Designing a minibinder against glyoxalase

Our target was a glyoxalase, or possibly one domain of it.

Target sequence: MDTINYNNPDSGKKGGVVFLRTTMLSTLKDFYINEAGCELWLDQRSCAILKHGNQLFGFCEASEPDLCGILTFFYTDTKMVDHMYMKLHDRTDTPPVKNDKYRIYHFFAHDPEGRRIEFQVFLHALPEY

We began with a minibinder of 76 residues: GTRYIKEIIDPLDDEEVRELMKKIVEKYGEEVKEIGKIVFEFYTSDGVIKVVAMKNGDSVTVNALKGDDIFRLDAN

This is the structural model for those sequences.
């Protein structure tokens, strides 16, 4: 008799995860969950996968971190970005600003390991996702 | 870096929050441009009103949070 239980979010659905190395997995989990509005999606002990809306991203404990690139979180309106700014202002050097080149309203911050993160809203129509 | 100011005040309505933000620009605007950021926490019987005044280029942006309500004032 089969006793296999598995957590598969949608049969036949494809997905992806971007993984980054970290030297401080526990600290990053706490930050992304409690301060950056993410969810723990899957705990793999030496790795953890986090979720923010449609985005899955993971961290794995290692001797050196991956600090290049930007983790960008987007929202449906400017007030949501403003709320994140009021929460994270100690980690940013600017208030949220409009960027006309990309037609966004956004701010940058850094996570506890110094990785750039971004909180934004798109000020234009988006493709389906 | 960042200067933190904490005060006890009476509760404010929305118009009074906007006036407070203007007074913060008048009193602290030059310091904010010099040091980058001043954070205020105003403790009232109705909750905390948080205000962040931050340098934005050559100007100052002031954001306030009262409950779930966000306020913004941009000033030079």
């Amino acid at each position: 008799m089969d006793t296999i239980n598995y957590n598969n979010p949608d049969s036949g659905k494809k997905g992806g995860v971007v993984f980054l190395r970290t030297t401080m997995l526990s600290t990053l989990k706490d930050f992304y969950i409690n301060e950056a509005g993410c969810e723990l999606w899957l705990d793999q002990r030496s790795c953890a996968i986090l979720k923010h809306g449609n985005q899955l991203f993971g961290f794995c404990e290692a001797s050196e971190p991956d600090l290049c690139g930007i983790l960008t979180f987007f929202y449906t309106d400017t007030k949501m970005v403003d709320h994140m700014y009021m929460k994270l202002h100690d980690r940013t050097d600017t208030p949220p600003v409009k960027n006309d080149k990309y037609r966004i309203y956004h701010f940058f911050a850094h996570d506890p390991e110094g990785r750039r993160i971004e909180f934004q809203v798109f000020l234009h129509a988006l493709p389906e996702y | 870096g960042t200067r933190y100011i904490k005060e006890i005040i009476d509760p404010l309505d929305d118009e009074e929050v906007r006036e407070l933000m203007k007074k913060i620009v008048e009193k602290y605007g030059e310091e904010v441009k010099e040091i980058g950021k001043i954070v205020f926490e105003f403790y009232t019987s109705d909750g905390v009103i948080k205000v962040v005044a931050m340098k934005n280029g050559d100007s100052v942006t002031v954001n306030a949070l009262k409950g779930d309500d966000i306020f913004r004032l941009d000033a030079n």

The target site comprised a helix bearing Lys79, Asp82, His83, Tyr85 and Met86, a loop from His89 to Pro96, and the strand residues Val97 and Tyr105. As we go, residues numbered 79 and above are the target's, and lower numbers are the binder's. Every structure and outcome here was computed, and none was tested by experiment.

A script chose the substitutions, making each variant from the best design so far, which I'll call the template.

1. Against the target, p.Asn63Arg/p.Leu65Tyr was predicted to perform far worse than the starting template. Both positions lay on binder strand 4, where Asn63 had rested against Tyr85 and Met86, and Leu65 against Met86. The variant could not be placed reliably. A charge beside this hydrophobic patch may have been costly, but either substitution could have been responsible.

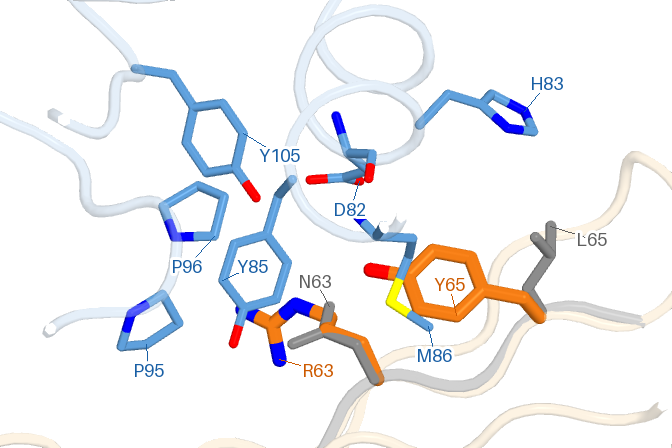
p.Asn63Arg/p.Leu65Tyr laid onto the earlier pose near Tyr85 and Met86, with old side chains gray, new ones orange and target residues blue. Throughout, dashed lines are the polar contacts of just the one model drawn; only those that persist from model to model count as bonds in the text.

2. Honestly, p.Tyr4Arg/p.Met54Gln looked like an improvement in the predictions. On strand 1, a hydrogen bond to the target's Asp90 became a salt bridge. On strand 3, Gln54 kept methionine's packing against Thr94 and Pro95 while hydrogen-bonding to Tyr85 and the backbone of Thr92 and Asp93. The binder's Lys37 also reached the Thr92 backbone. The credit couldn't be divided, and both substitutions entered the template.

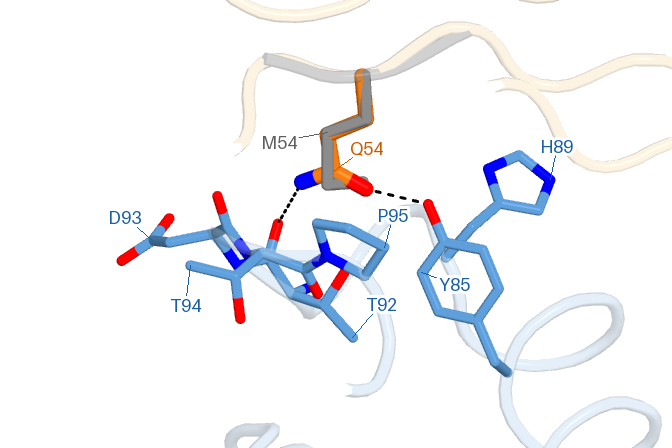
p.Met54Gln beside the target's Tyr85 and Thr92 to Pro95.

3. Under p.Arg4Met/p.Leu65Pro, interaction was predicted to be strongly disfavoured. Met4 lost the salt bridge, Pro65 scarcely reached Met86, and the binder's Lys50 came off Met86 too. A new salt bridge from binder Asp69 to target Lys79 didn't compensate. Proline, lacking a backbone NH, may also have disturbed the strand.

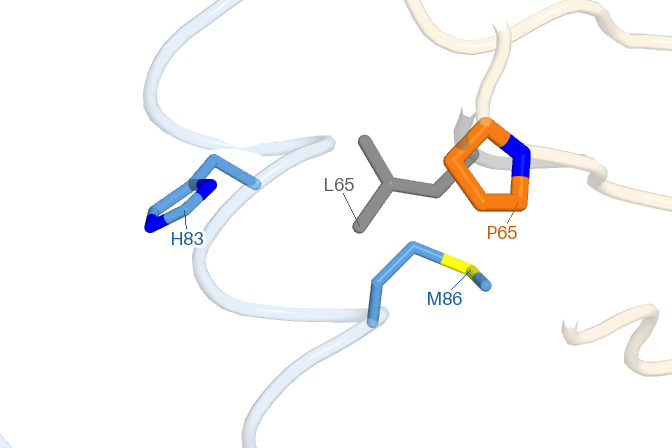
p.Leu65Pro with the target's His83 and Met86.

4. p.Arg4Phe was predicted to perform worse than the template. Phenylalanine found no lasting contact where arginine had paired with Asp90. This single substitution suggested that the charge pair was worth having.

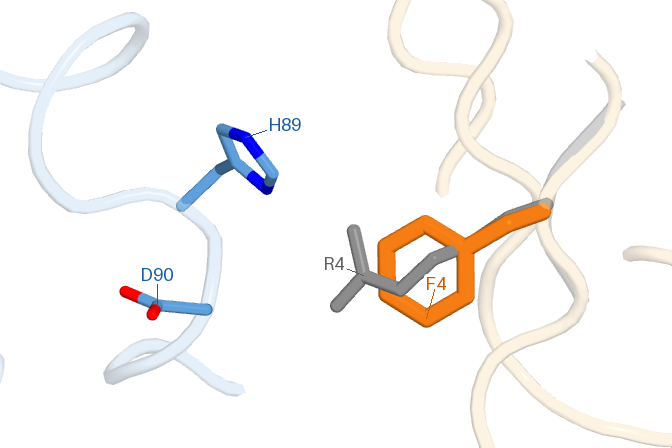
p.Arg4Phe near the target's His89 and Asp90.

5. In the modelling, p.Leu65Ala looked like a wash. Alanine only grazed Met86, so leucine's packing there was apparently dispensable. The template kept Leu65.

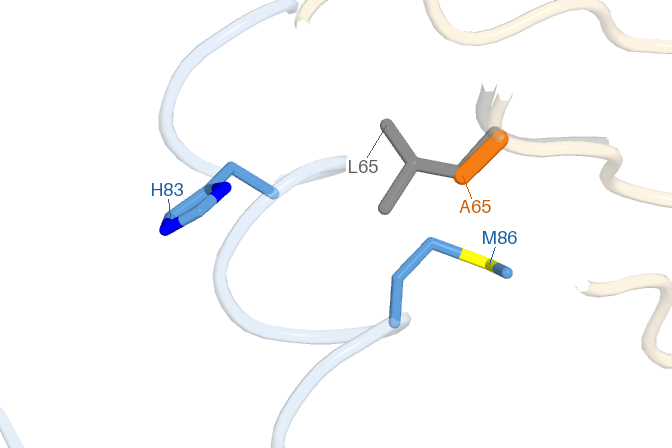
p.Leu65Ala with the target's His83 and Met86.

6. With p.Val52Trp/p.Arg72Tyr, predicted interaction was heavily disfavoured. Val52, on strand 3, had nestled against Tyr85, Met86 and His89, while Arg72, on strand 5, had hydrogen-bonded to Tyr105 and the Pro96 backbone. No dependable binding arrangement emerged. Tryptophan may have crowded the site, or tyrosine may have failed to replace arginine's bonds.

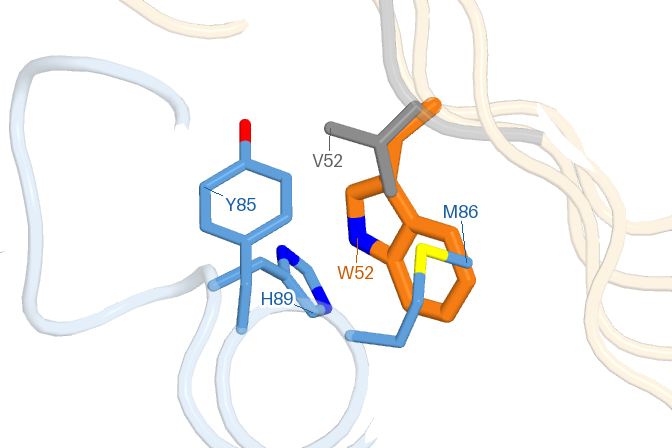
p.Val52Trp against the target's Tyr85, Met86 and His89.

7. Against the target, p.Lys37Tyr/p.Ile70Gln was computed to do much worse. On strand 2, Tyr37 traded lysine's backbone bonds with His89 and Thr92 for a hydrogen bond to Asp90. On strand 5, Gln70 bonded to the backbone of Lys79 and His83 and still touched Asp82, but gave up isoleucine's packing on His83 and Met86. The binder's Asp68 also lost its backbone bond to His83. The new bonds apparently didn't repay these losses.

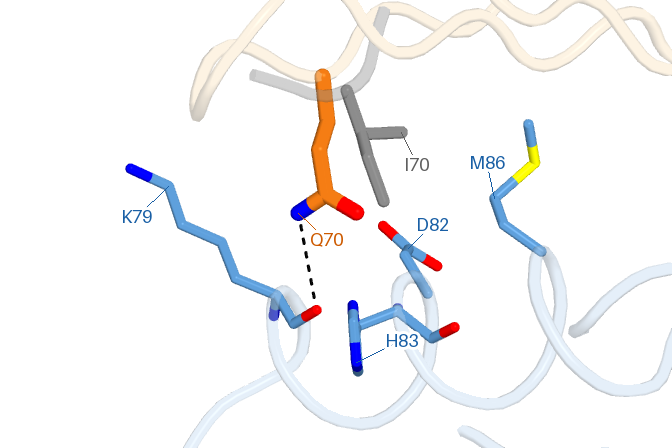
p.Ile70Gln beside the target's Lys79, Asp82, His83 and Met86.

8. p.Arg4Leu/p.Val39Ile looked like a step backward in the predictions. Ile39, on strand 2, leaned on His89 just as valine had, while Leu4 lost hold of Asp90. Given the phenylalanine result, I'd suspect the missing salt bridge.

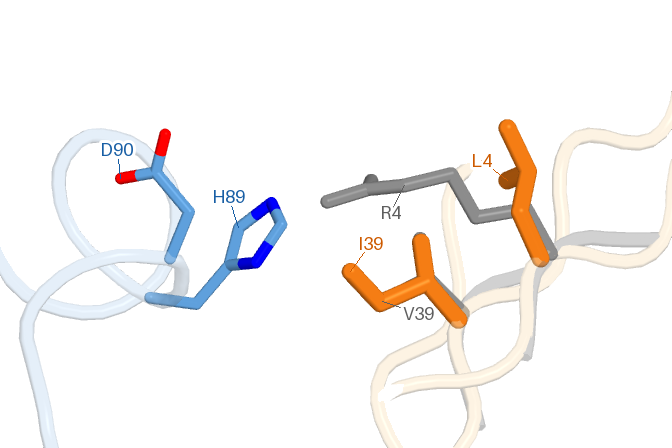
p.Arg4Leu/p.Val39Ile near the target's His89 and Asp90.

9. Under p.Val39Ala/p.Val52Ala, binding was expected to be strongly disfavoured. Ala39 hardly reached His89, and Lys50 lost its packing on Met86. Ala52 kept valine's partners, though presumably with a looser fit. Alanine also favours strands less than valine does, so the sheet itself may have suffered.

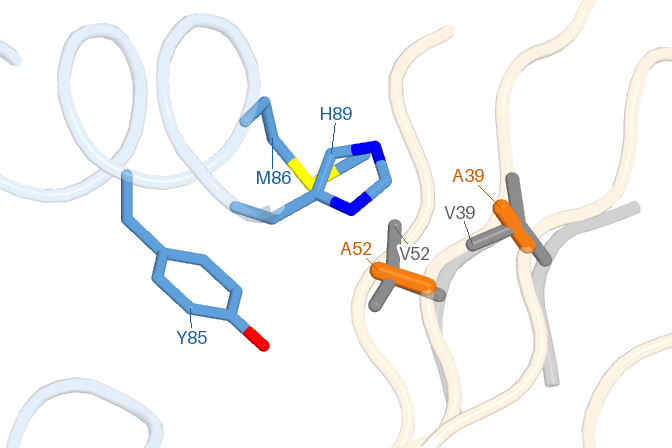
p.Val39Ala/p.Val52Ala facing the target's Tyr85, Met86 and His89.

10. p.Ala64Leu was predicted to perform on par with the template. Either side chain at this strand 4 position barely brushed Met86, so the extra bulk probably pointed away from the target. Ala64 stayed.

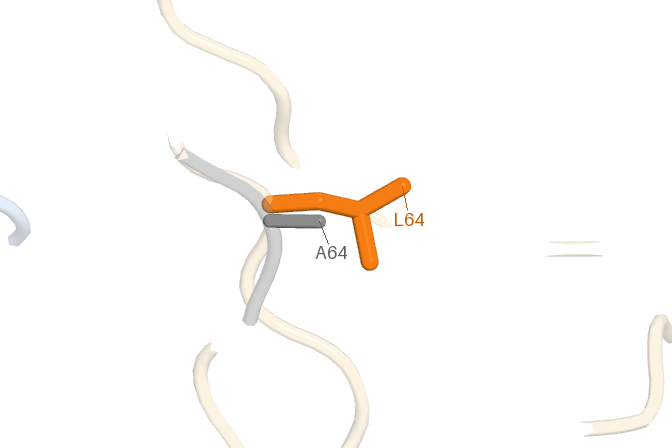
p.Ala64Leu, with no target residue close enough to be drawn.

11. Frankly, p.Val52Ala/p.Ala64Ser looked like a long step backward in the modelling. Ser64 remained peripheral and Ala52 kept its partners, but Lys50 again came off Met86. Two large setbacks now shared Ala52, which pointed to a need for valine's bulk, although that substitution was never tried alone.

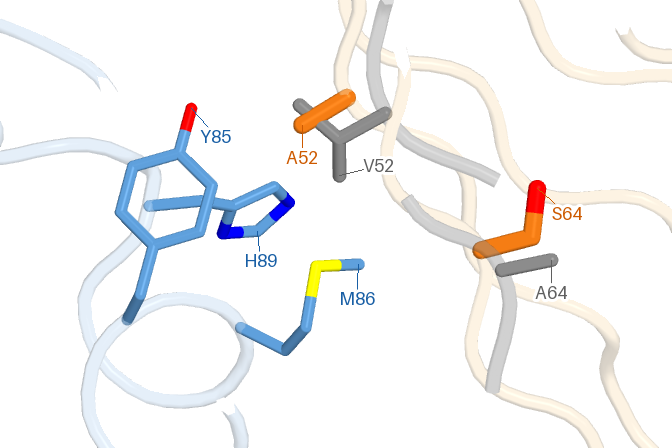
p.Val52Ala/p.Ala64Ser with the target's Tyr85, Met86 and His89.

12. With p.Gln54His, interaction was predicted to be disfavoured. Histidine still bonded to Tyr85 and the Asp93 backbone and packed along the loop, but both it and Lys37 lost their bonds to the Thr92 backbone. Glutamine's flexible amide seemed to suit this loop better than a rigid ring.

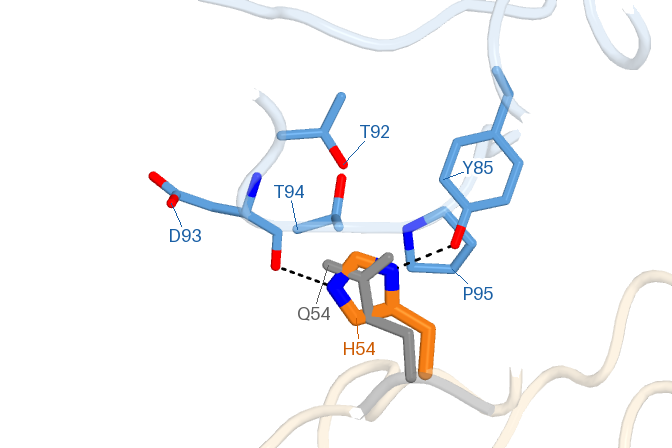
p.Gln54His beside the target's Tyr85 and Thr92 to Pro95.

13. Against the target, p.Asn63Phe was predicted to perform better than the template. Asparagine had packed only against Tyr85, whereas the phenyl ring also reached Asp82, Met86 and Pro96. It plausibly filled a largely hydrophobic gap between the target's helix and loop. Phe63 joined the template.

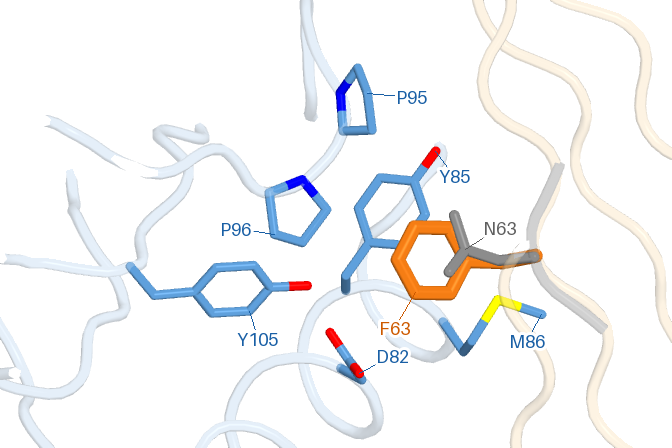
p.Asn63Phe among the target's Asp82, Tyr85, Met86 and Pro96.

14. In the predictions, p.Asp68Pro looked like a wash. This binder loop residue bonded to His83 through its backbone, and proline preserved that bond. The template was unchanged.

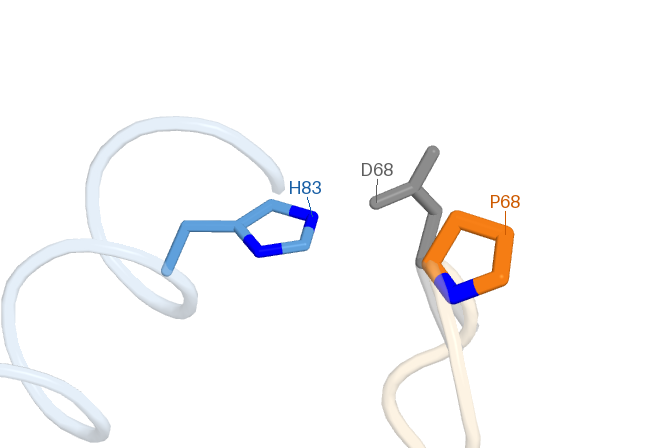
p.Asp68Pro beside the target's His83.

15. Under p.Asp68Ser, predicted interaction was essentially unaffected. The same backbone bond to His83 persisted, so the side chain seemed to matter little. Asp68 stayed.

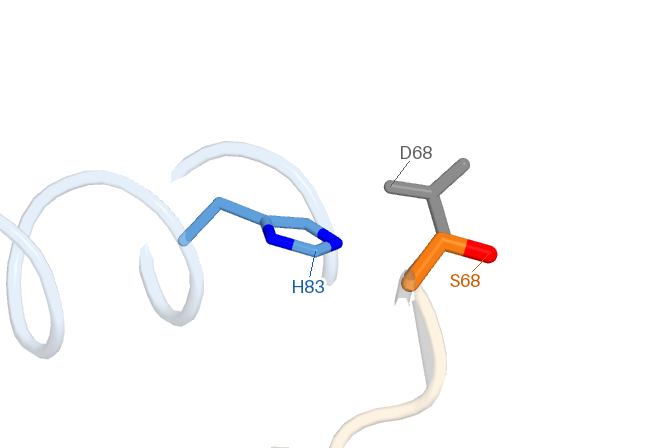
p.Asp68Ser beside the target's His83.

16. p.Gln54Leu/p.Arg72Trp was computed to perform far worse, and its position on the target was uncertain. Leucine's side chain couldn't supply glutamine's hydrogen bonds to Tyr85, Thr92 and Asp93, and tryptophan was unlikely to reproduce arginine's to Pro96 and Tyr105. Either loss might have been decisive.

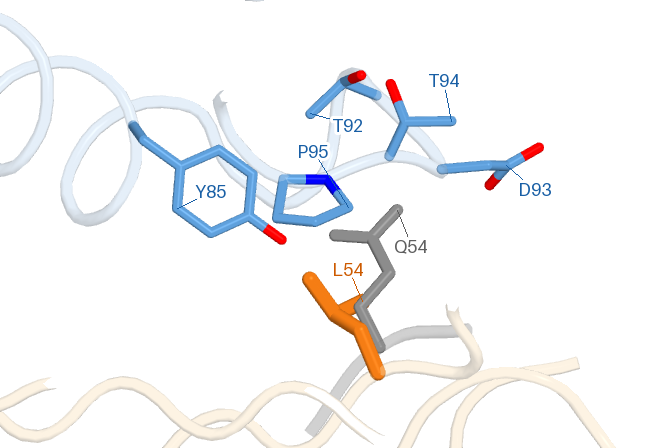
p.Gln54Leu near the target's Tyr85 and Thr92 to Pro95.

17. Honestly, p.Val39Lys looked like a step backward in the modelling. Lysine still touched His89 and added packing and a salt bridge with Asp90, but the binder's Lys50 lost its Met86 packing and its hydrogen bond to His89. Perhaps the new charge displaced Lys50, while offering little to an aspartate already paired with Arg4.

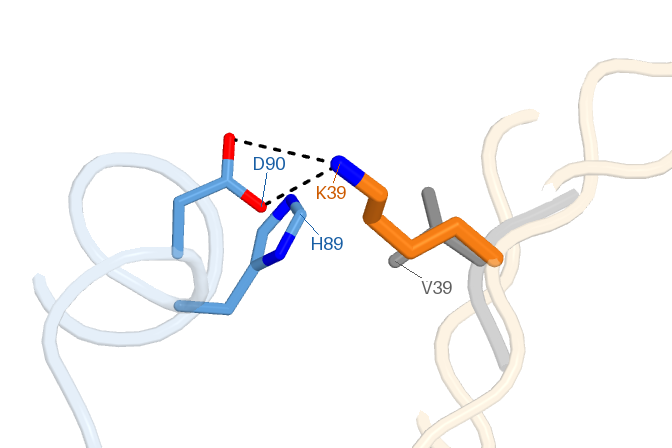
p.Val39Lys with the target's His89 and Asp90.

The best design overall was therefore p.Tyr4Arg/p.Met54Gln/p.Asn63Phe. It was predicted to be far better than the start, with a confidently modelled interface.

Final sequence: GTRRIKEIIDPLDDEEVRELMKKIVEKYGEEVKEIGKIVFEFYTSDGVIKVVAQKNGDSVTVFALKGDDIFRLDAN

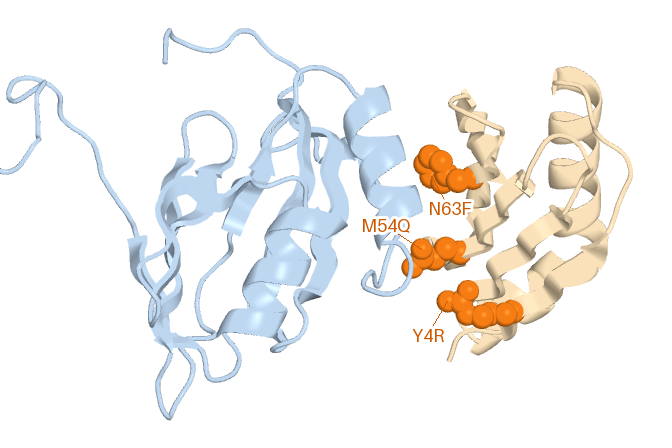
The final complex, with the target pale blue, the binder pale orange and side chains that differ from the start as orange spheres.

So what did this target want? At the centre, the predictions favoured hydrophobic side chains of the right size: phenylalanine at binder position 63 and valine at 52 against Tyr85 and Met86, with valine at 39 against His89. Along the target's loop they favoured polar partners, namely arginine at 4 for Asp90 and glutamine at 54 for Tyr85 and the loop backbone.

The best design also kept Lys37, Lys50, Ile70 and Arg72, though none was tested alone, while Asn56 and Thr61 rested on Pro95. Positions 64 and 68 tolerated the single substitutions tried, and 65 tolerated alanine.

The predictions argued against hydrophobic residues at 4, histidine at 54 and lysine at 39. Less certainly, since these came in pairs, they argued against shrinking or enlarging Val52, proline at 65 and aromatics at 72. Above all, they favoured adding contacts that left the existing ones intact.